Interviewer: The target is a TusA family sulfurtransferase from Nitrobacteraceae: MPVTKLDLTGLKCPLPALMTRKAMKALSVGDRLEVHCTDPLAVIDIPALIQQSGDQIEASERSGDVIVFFIEKRNAAIANRD

The starting nanobody, numbered sequentially like the target, is: QVQLQESGGGLVQPGGSLTLSCAASGYTDSINYMGWFRQAPGKENEGVAAIKVSDGSTTYADSVKGRFTISRDNAKDTVYLRMNSLKPEDTAIYYCASLTFSSTGREPNLYWGQGTQVTVSS

The two are predicted to dock like this:
């Protein structure tokens, strides 16, 4: 499955969550997104939005001040709004 | 497991102040981040403030910057949100959240409190 990398290090709320949500909308079920962030609010906000969307954080890693989330697209909910 | 309990909400006039508390219990030594989120009726959950436990660094949403202060008492596993210069648009249910990373690098564990209502109205 393809993996998209999204480098959001140095960005502050609300940009990391908004850009993660936009990137997830462009993915198909089974695709993966790798998100890199540093903002403490984003570090909580991203897991929260993924939990709410029904997608899956498969893993996370910490490297210094950088948090990396490995996310799998599970839910096509944006397609059912219309 | 981590349990979170918020308190300190209430009704306040515009320009007023409140301090929210979030007491953490359970496996609290493993908490890496704590923060406050809020949800107004009919709106999405919005991040307000967060603190990184390891170094005490904080961040704030632009809408509250300069008015709200997050702080943590490590000895009591309690996080506070001091809210000054409150506005009607600050009306929401405020939720405490904590994030724990496992040593295995699998899914982070996100825990929520039950929420406390803040109403800013004349």
């Amino acid at each position: 499955m393809p993996v998209t990398k999204l480098d959001l290090t140095g960005l502050k709320c609300p940009l990391p969550a908004l850009m993660t949500r936009k990137a997830m909308k462009a993915l198909s079920v089974g695709d993966r997104l790798e998100v890199h962030c540093t903002d403490p609010l984003a570090v909580i906000d991203i897991p929260a939005l993924i939990q709410q969307s029904g997608d899956q954080i498969e893993a996370s890693e910490r490297s210094g001040d950088v948090i990396v989330f490995f996310i799998e697209k599970r839910n096509a909910a944006i397609a059912n709004r219309d | 497991q981590v349990q979170l309990q918020e308190s300190g909400g209430g009704l306040v006039q515009p320009g007023g102040s409140l301090t929210l508390s979030c007491a953490a219990s359970g496996y609290t030594d493993s908490i890496n981040y704590m923060g406050w989120f809020r949800q107004a009726p009919g709106k999405e959950n919005e991040g307000v403030a967060a603190i990184k436990v390891s170094d005490g660094s904080t961040t704030y949403a632009d809408s509250v910057k300069g008015r709200f202060t997050i702080s943590r008492d490590n000895a009591k596993d309690t996080v506070y949100l001091r809210m000054n210069s409150l506005k009607p648009e600050d009306t929401a249910i405020y939720y405490c959240a904590s994030l724990t990373f496992s040593s295995t690098g699998r899914e982070p564990n996100l825990y929520w409190g039950q929420g406390t209502q803040v109403t800013v109205s004349s």

Designer: Every structure and outcome here is a prediction, and none comes from measurement.

Interviewer: Take L110I, in the nanobody's CDR3. Which binds more tightly, this design or the starting one, our reference?

Designer: The reference is predicted to. Leucine lies against the target's helix at P47 and A48, and isoleucine keeps both and adds I44. However, nanobody F101 loses target V43, I67 and F69. Branching nearer the backbone may shift the loop at the expense of that hydrophobic patch.

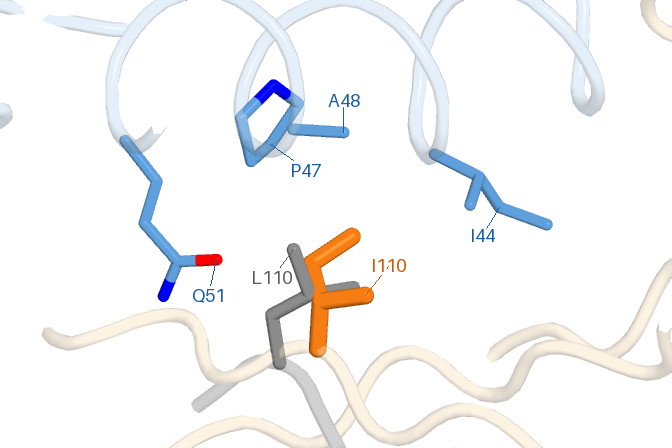
L110I beside target I44, P47, A48 and Q51, with the old side chain gray, the new one orange and target residues blue. In every panel, a dashed line is a polar contact in that particular model; a bond that most other predictions lack is treated as absent in the text.

Interviewer: Is Y33D, in CDR1, likely to gain or lose affinity?

Designer: It is likely to lose a great deal, and no reliable binding arrangement emerges. The tyrosine covers target P40, V43 and I44. Aspartate is short and charged, so it probably leaves that nonpolar surface uncovered while being costly to take out of water.

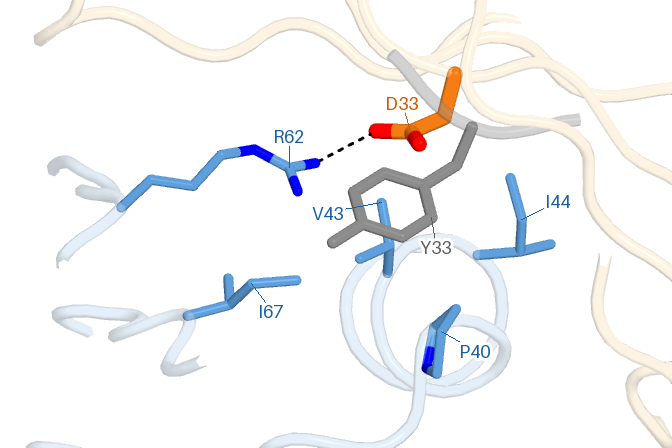
Y33D with target P40, V43, I44 and R62.

Interviewer: What would you expect A50I/P108R to do to binding?

Designer: Probably weaken it severely, leaving no dependable complex. A50 in CDR2 meets target P40 and L41, while P108 in CDR3 rests on target I57 and F69. Isoleucine may crowd the first site, and arginine replaces a rigid, nonpolar residue with a flexible, charged one. Either could be responsible.

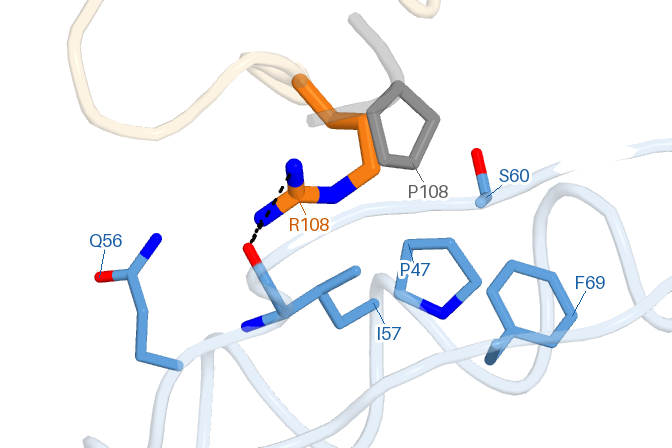
P108R with target P47, I57, S60 and F69.

Interviewer: How does L110N compare with the reference?

Designer: They look equivalent in predicted binding, so the reference stays. Asparagine keeps target P47 but loses A48. Meanwhile, nanobody framework residues E44 and N45 reach target R21, and N45 hydrogen bonds to the backbone of target A48. These gains may offset the lost packing. Leucine itself seems dispensable here.

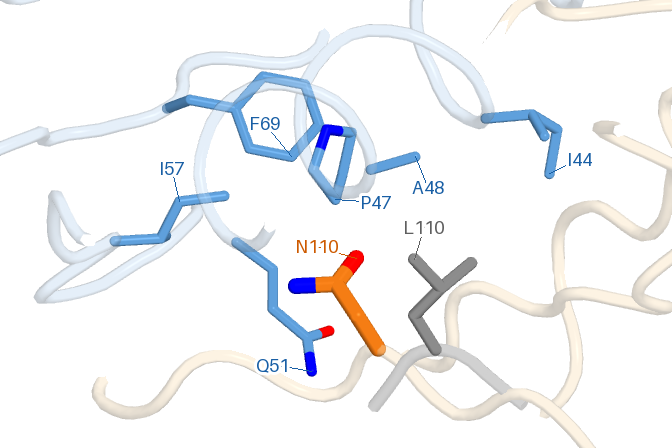
L110N with target I44, P47, A48 and Q51.

Interviewer: Does F101S/G105Q, both in CDR3, raise or lower affinity?

Designer: It is expected to lower it sharply, with no convincing docked structure. F101 spans target V43, S60, R62, I67 and F69, and G105 makes a backbone hydrogen bond with target S60. Serine cannot cover what the ring does, and glutamine may disfavor a bend that glycine allows. I cannot separate their effects.

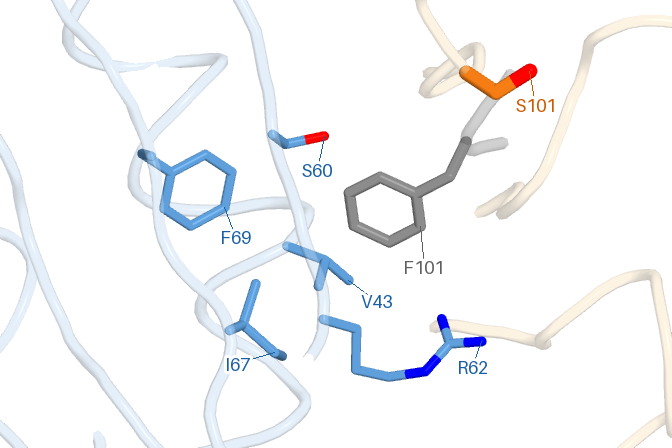
F101S with target V43, S60, R62, I67 and F69.

Interviewer: What about G35R/L99K?

Designer: Binding probably becomes much weaker, and the nanobody cannot be placed with any certainty. G35 in CDR1 only grazes target I44, while L99 in CDR3 sits against target V43 and P47. The swaps put long, positive side chains by a nonpolar stretch of helix, where crowding and buried charge could both hurt.

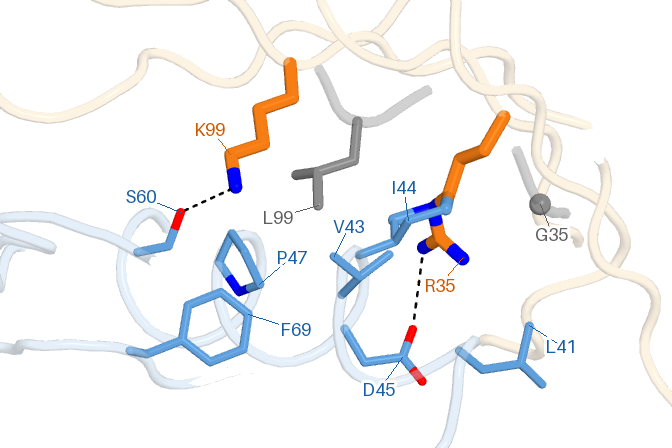
G35R/L99K with target V43, I44, D45 and P47.

Interviewer: Which holds the target more tightly, the reference or L99M/P108F?

Designer: The reference, by prediction. Methionine preserves the leucine's contacts with target V43 and P47. Phenylalanine at 108 keeps target I57 but loses F69, despite being larger. Proline's compact shape or its restraint on the loop may matter, though the methionine could contribute too.

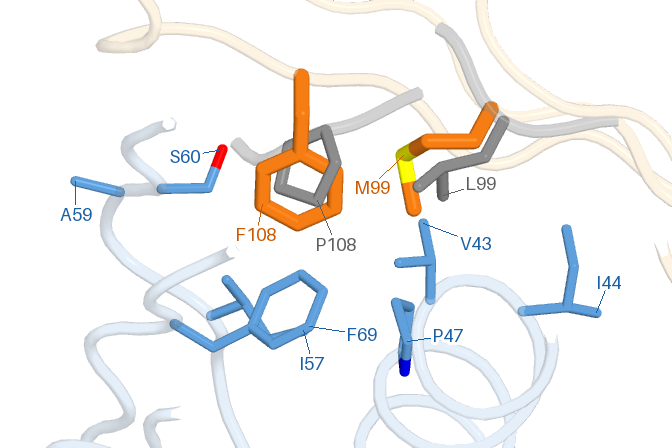
L99M/P108F with target V43, P47, I57 and F69.

Interviewer: Is T104R, in CDR3, likely to gain or lose affinity?

Designer: It is likely to gain, and it becomes the reference. Neither threonine nor arginine makes a lasting contact with the target, so the contacts do not explain the improvement.

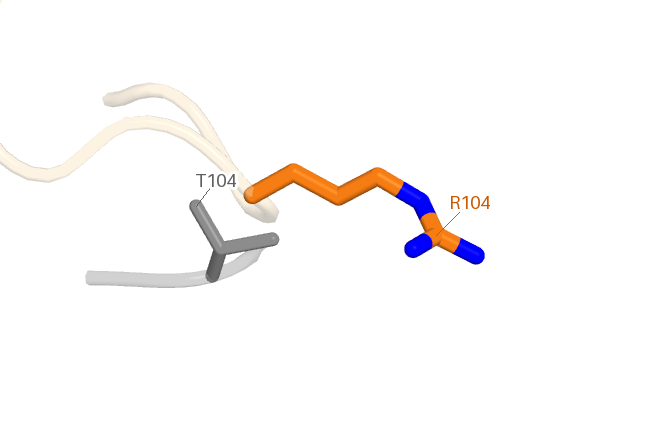
T104R, with no target residue near enough to be drawn.

Interviewer: What do you expect from E107D, further along that loop?

Designer: Probably weaker binding. The glutamate hydrogen bonds to target Q56 and lies against I57. Aspartate loses both and merely brushes target E58, A59 and S60. The charge is unchanged but the side chain is one carbon shorter, which suggests that reach matters in this arrangement.

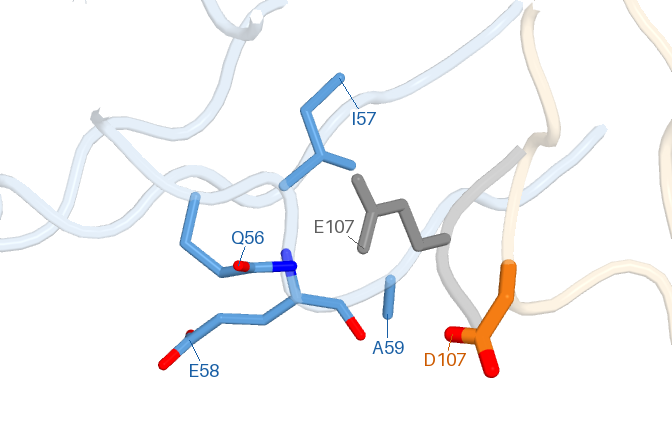
E107D with target Q56, I57, E58 and A59.

Interviewer: How does F101A/E107V compare with the reference?

Designer: The reference is predicted to bind far more tightly, and the new design has no trustworthy fit. Alanine removes the ring from the patch around target V43, I67 and F69, and valine cannot hydrogen bond to target Q56 with its side chain. Both designs that shrink nanobody F101 fare badly, but each carries a second swap, so its importance is an inference.

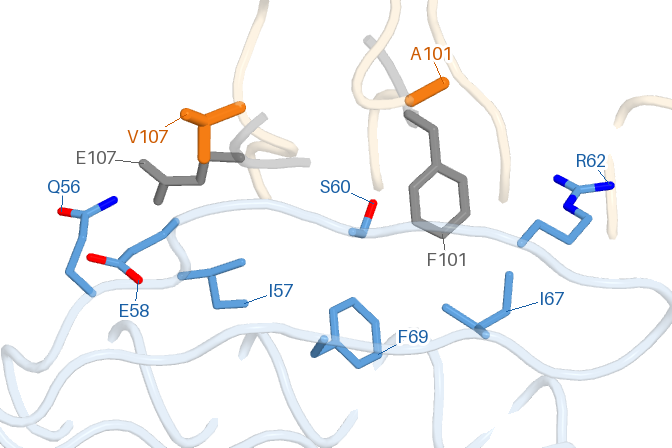
F101A/E107V with target Q56, I57, R62, I67 and F69.

Interviewer: Would K52E/L99H, in CDR2 and CDR3, gain or lose affinity?

Designer: It is likely to gain, and it takes over as the reference. The nanobody shifts on the target. Where lysine forms a salt bridge with target D65, glutamate forms one with target R62, which also gains a hydrogen bond from nanobody Y33. Histidine at 99 gives up target P47 but stays against V43 and hydrogen bonds to its backbone, which a leucine side chain cannot do. In the framework, G47 gains a backbone hydrogen bond to target D45, while F37 loses target L41 and D45. The credit belongs to the pair.

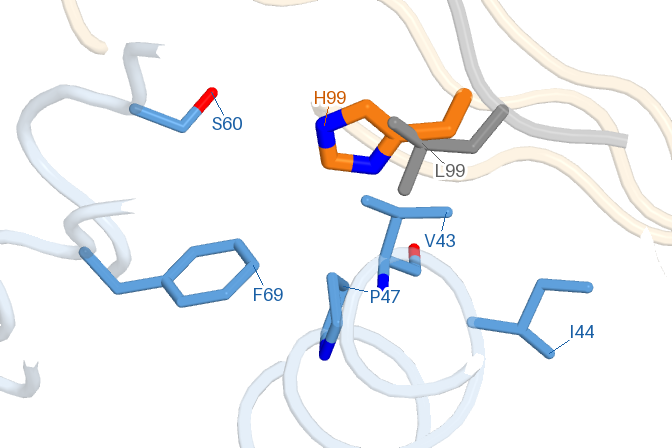
L99H with target V43, I44, P47 and S60.

Interviewer: What would S102G/L110F, both in CDR3, do to binding?

Designer: Probably strengthen it, so both swaps join the reference. Glycine keeps the backbone pairing with target S60, though another hydrogen bond to that residue goes. Phenylalanine covers target I44, P47 and A48, as leucine now does, but the backbone bond to target Q51 is lost. Nanobody E44 gains target L49, and nanobody N45 gains target A48. A broader ring and a more pliable loop may seat the framework better on the helix.

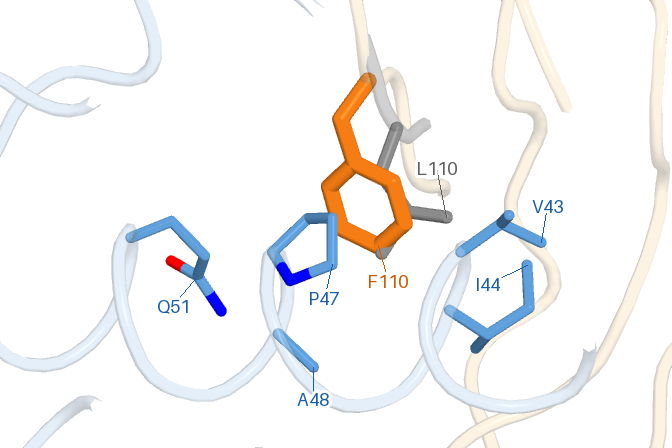
L110F with target V43, I44, P47, A48 and Q51.

Interviewer: Which binds more tightly, H99V/G102S or the reference?

Designer: The reference is predicted to, by a wide margin. Valine still touches target V43 but lacks the histidine's hydrogen bonds to the V43 backbone and to target S60. The framework also loses target A48 and L49. Serine at 102 keeps the backbone pairing and is present in earlier references, so I suspect position 99 more, without being able to isolate it.

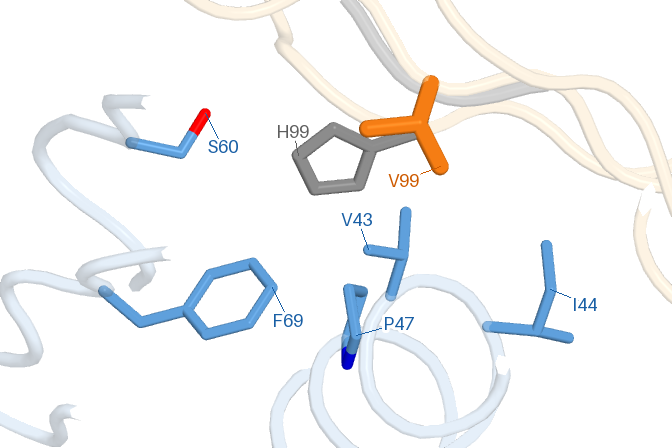
H99V with target V43, P47, S60 and F69.

Interviewer: Is affinity likely to rise or fall with Y33E/T59Y?

Designer: It is likely to fall. Glutamate at 33 keeps target V43 and turns the hydrogen bond with target R62 into a salt bridge. Tyrosine at 59, in CDR2, keeps target P40 but loses the threonine's contact with L41, and nanobody E44 loses target L49. Since nanobody E52 already pairs with that arginine, another acid may add too little to cover the losses.

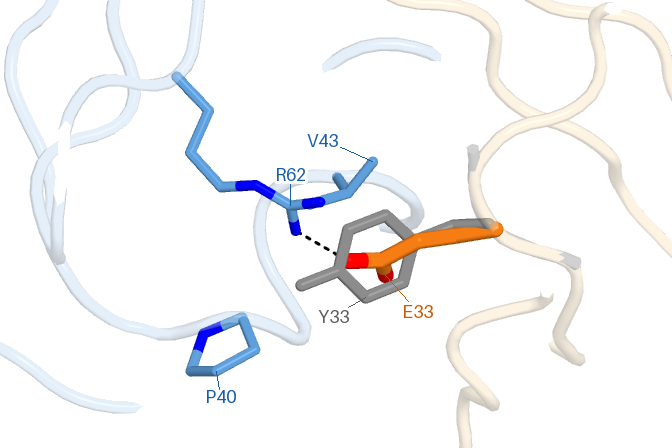
Y33E with target P40, V43 and R62.

Interviewer: What would you expect of H99L/F110L?

Designer: Probably much weaker binding, with no credible complex. It removes the histidine's hydrogen bonds to target V43 and S60, along with the ring over target I44, P47 and A48. Both leucines are in the starting nanobody, so their value seems to depend on the surrounding residues. With E52 and G102 present, they no longer appear to suffice.

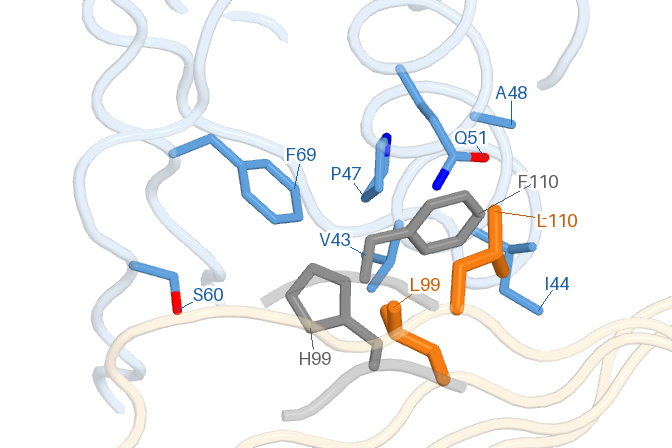
H99L/F110L with target V43, I44, P47, A48 and S60.

Interviewer: Between T59V/G102E and the reference, which is tighter?

Designer: Neither; predicted binding is about equal, and the reference stays. Valine resembles threonine in shape and keeps target P40 and L41, so the hydroxyl seems unnecessary. Glutamate at 102 preserves the pairing with target S60, and nanobody S103 picks up target E61. Because that pairing uses backbone atoms, it can apparently accommodate quite different side chains.

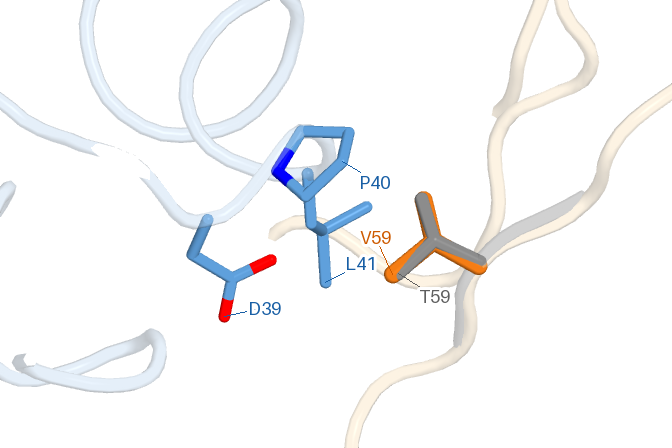
T59V with target D39, P40 and L41.

Interviewer: Does E52K, restoring the original lysine, gain or lose affinity?

Designer: It is expected to lose. The salt bridge with target R62 gives way to two positive charges close together, and nanobody N109 loses target A59. As a lone swap, this is direct support for an acid at 52 in the shifted arrangement.

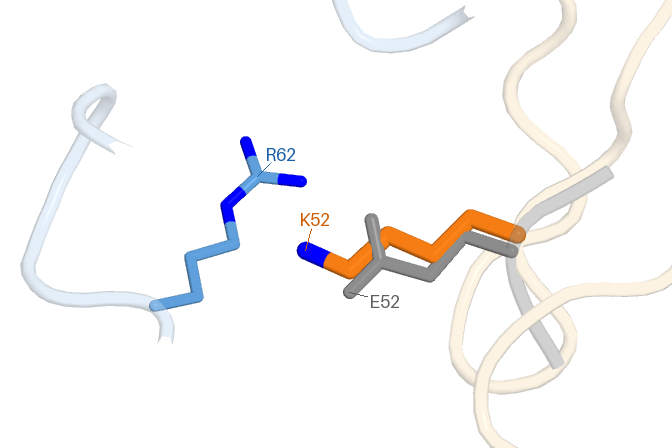
E52K with target R62.

Interviewer: What effect would Y33L/H99Y have?

Designer: It would probably weaken binding. Leucine at 33 keeps target V43 and adds I44, but cannot hydrogen bond to R62. Tyrosine at 99 retains target V43 and the bond to S60, and adds P47 and F69, yet loses the bond to the V43 backbone. The framework also loses target L49 and a hydrogen bond to A48. Extra nonpolar contact seems a poor exchange for these well-placed polar ones.

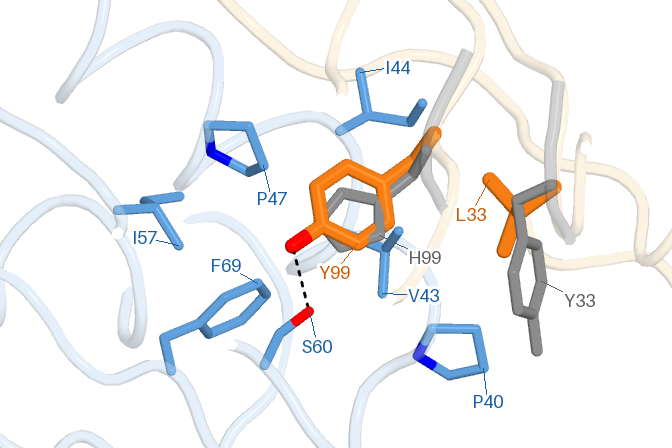
Y33L/H99Y with target V43, I44, P47, S60 and F69.

Interviewer: How does A50Y/T59M, both in CDR2, compare with the reference?

Designer: The reference is predicted to be far tighter. Alanine now only skims target L41 and I44, whereas tyrosine meets P40, L41, V43 and I44. Methionine keeps the threonine's contacts with target P40 and L41. Yet nanobody E44 loses target L49, and nanobody N45 loses its backbone bond to target Q52. The added bulk may wedge the framework away from the helix.

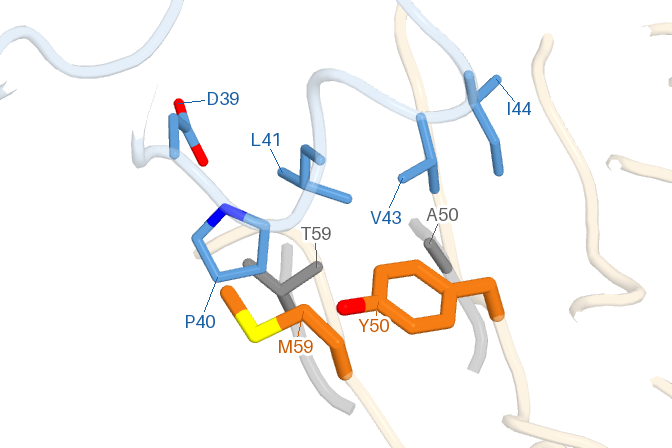
A50Y/T59M with target P40, L41, V43 and I44.

Interviewer: Which design is best overall?

Designer: The one carrying K52E/L99H/S102G/T104R/L110F. It has a confidently modelled interface and is predicted to bind far better than the start. Its sequence is: QVQLQESGGGLVQPGGSLTLSCAASGYTDSINYMGWFRQAPGKENEGVAAIEVSDGSTTYADSVKGRFTISRDNAKDTVYLRMNSLKPEDTAIYYCASHTFGSRGREPNFYWGQGTQVTVSS

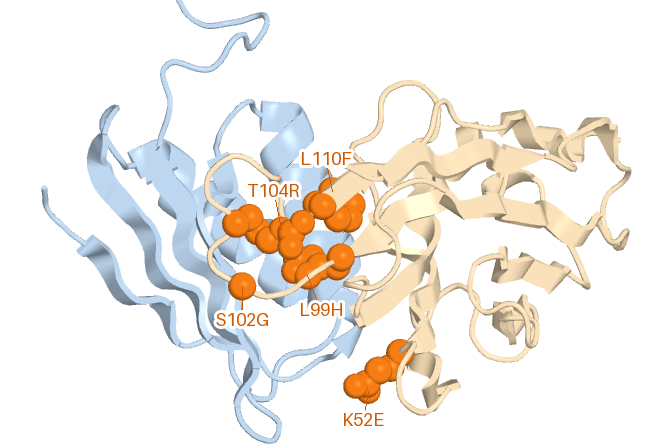
The whole final complex, with the target pale blue, the nanobody pale orange and side chains that differ from the start as orange spheres.

Interviewer: What does this target want from a binder?

Designer: The predictions favor nonpolar cover for the target's helix from P40 to A48, with hydrogen bonds and a salt bridge linking the nanobody to the neighboring strand. On the nanobody, that means aromatic residues at 33, 101 and 110, with Y33 also bonding to target R62. It means an acid at 52 facing that same arginine, and histidine at 99 bonding to target S60 and the V43 backbone. Nanobody position 102 supplies a backbone pairing with target S60, while framework F37, E44, N45, G47 and W112 extend the grip along the helix. Arginine at 104 is favored for reasons the contacts do not reveal.

The predictions also favor keeping nanobody 50 small and 59 compact, and retaining P108 and E107. They argue against aspartate at 33, lysine at 52 once it faces target R62, and shortening 107. Shrinking 101 and putting long, positive side chains at 35, 99 or 108 also look risky, though that evidence comes from paired swaps. Above all, they favor side chains that fit without disturbing the rest of the interface, since several designs add local contacts and still lose predicted affinity.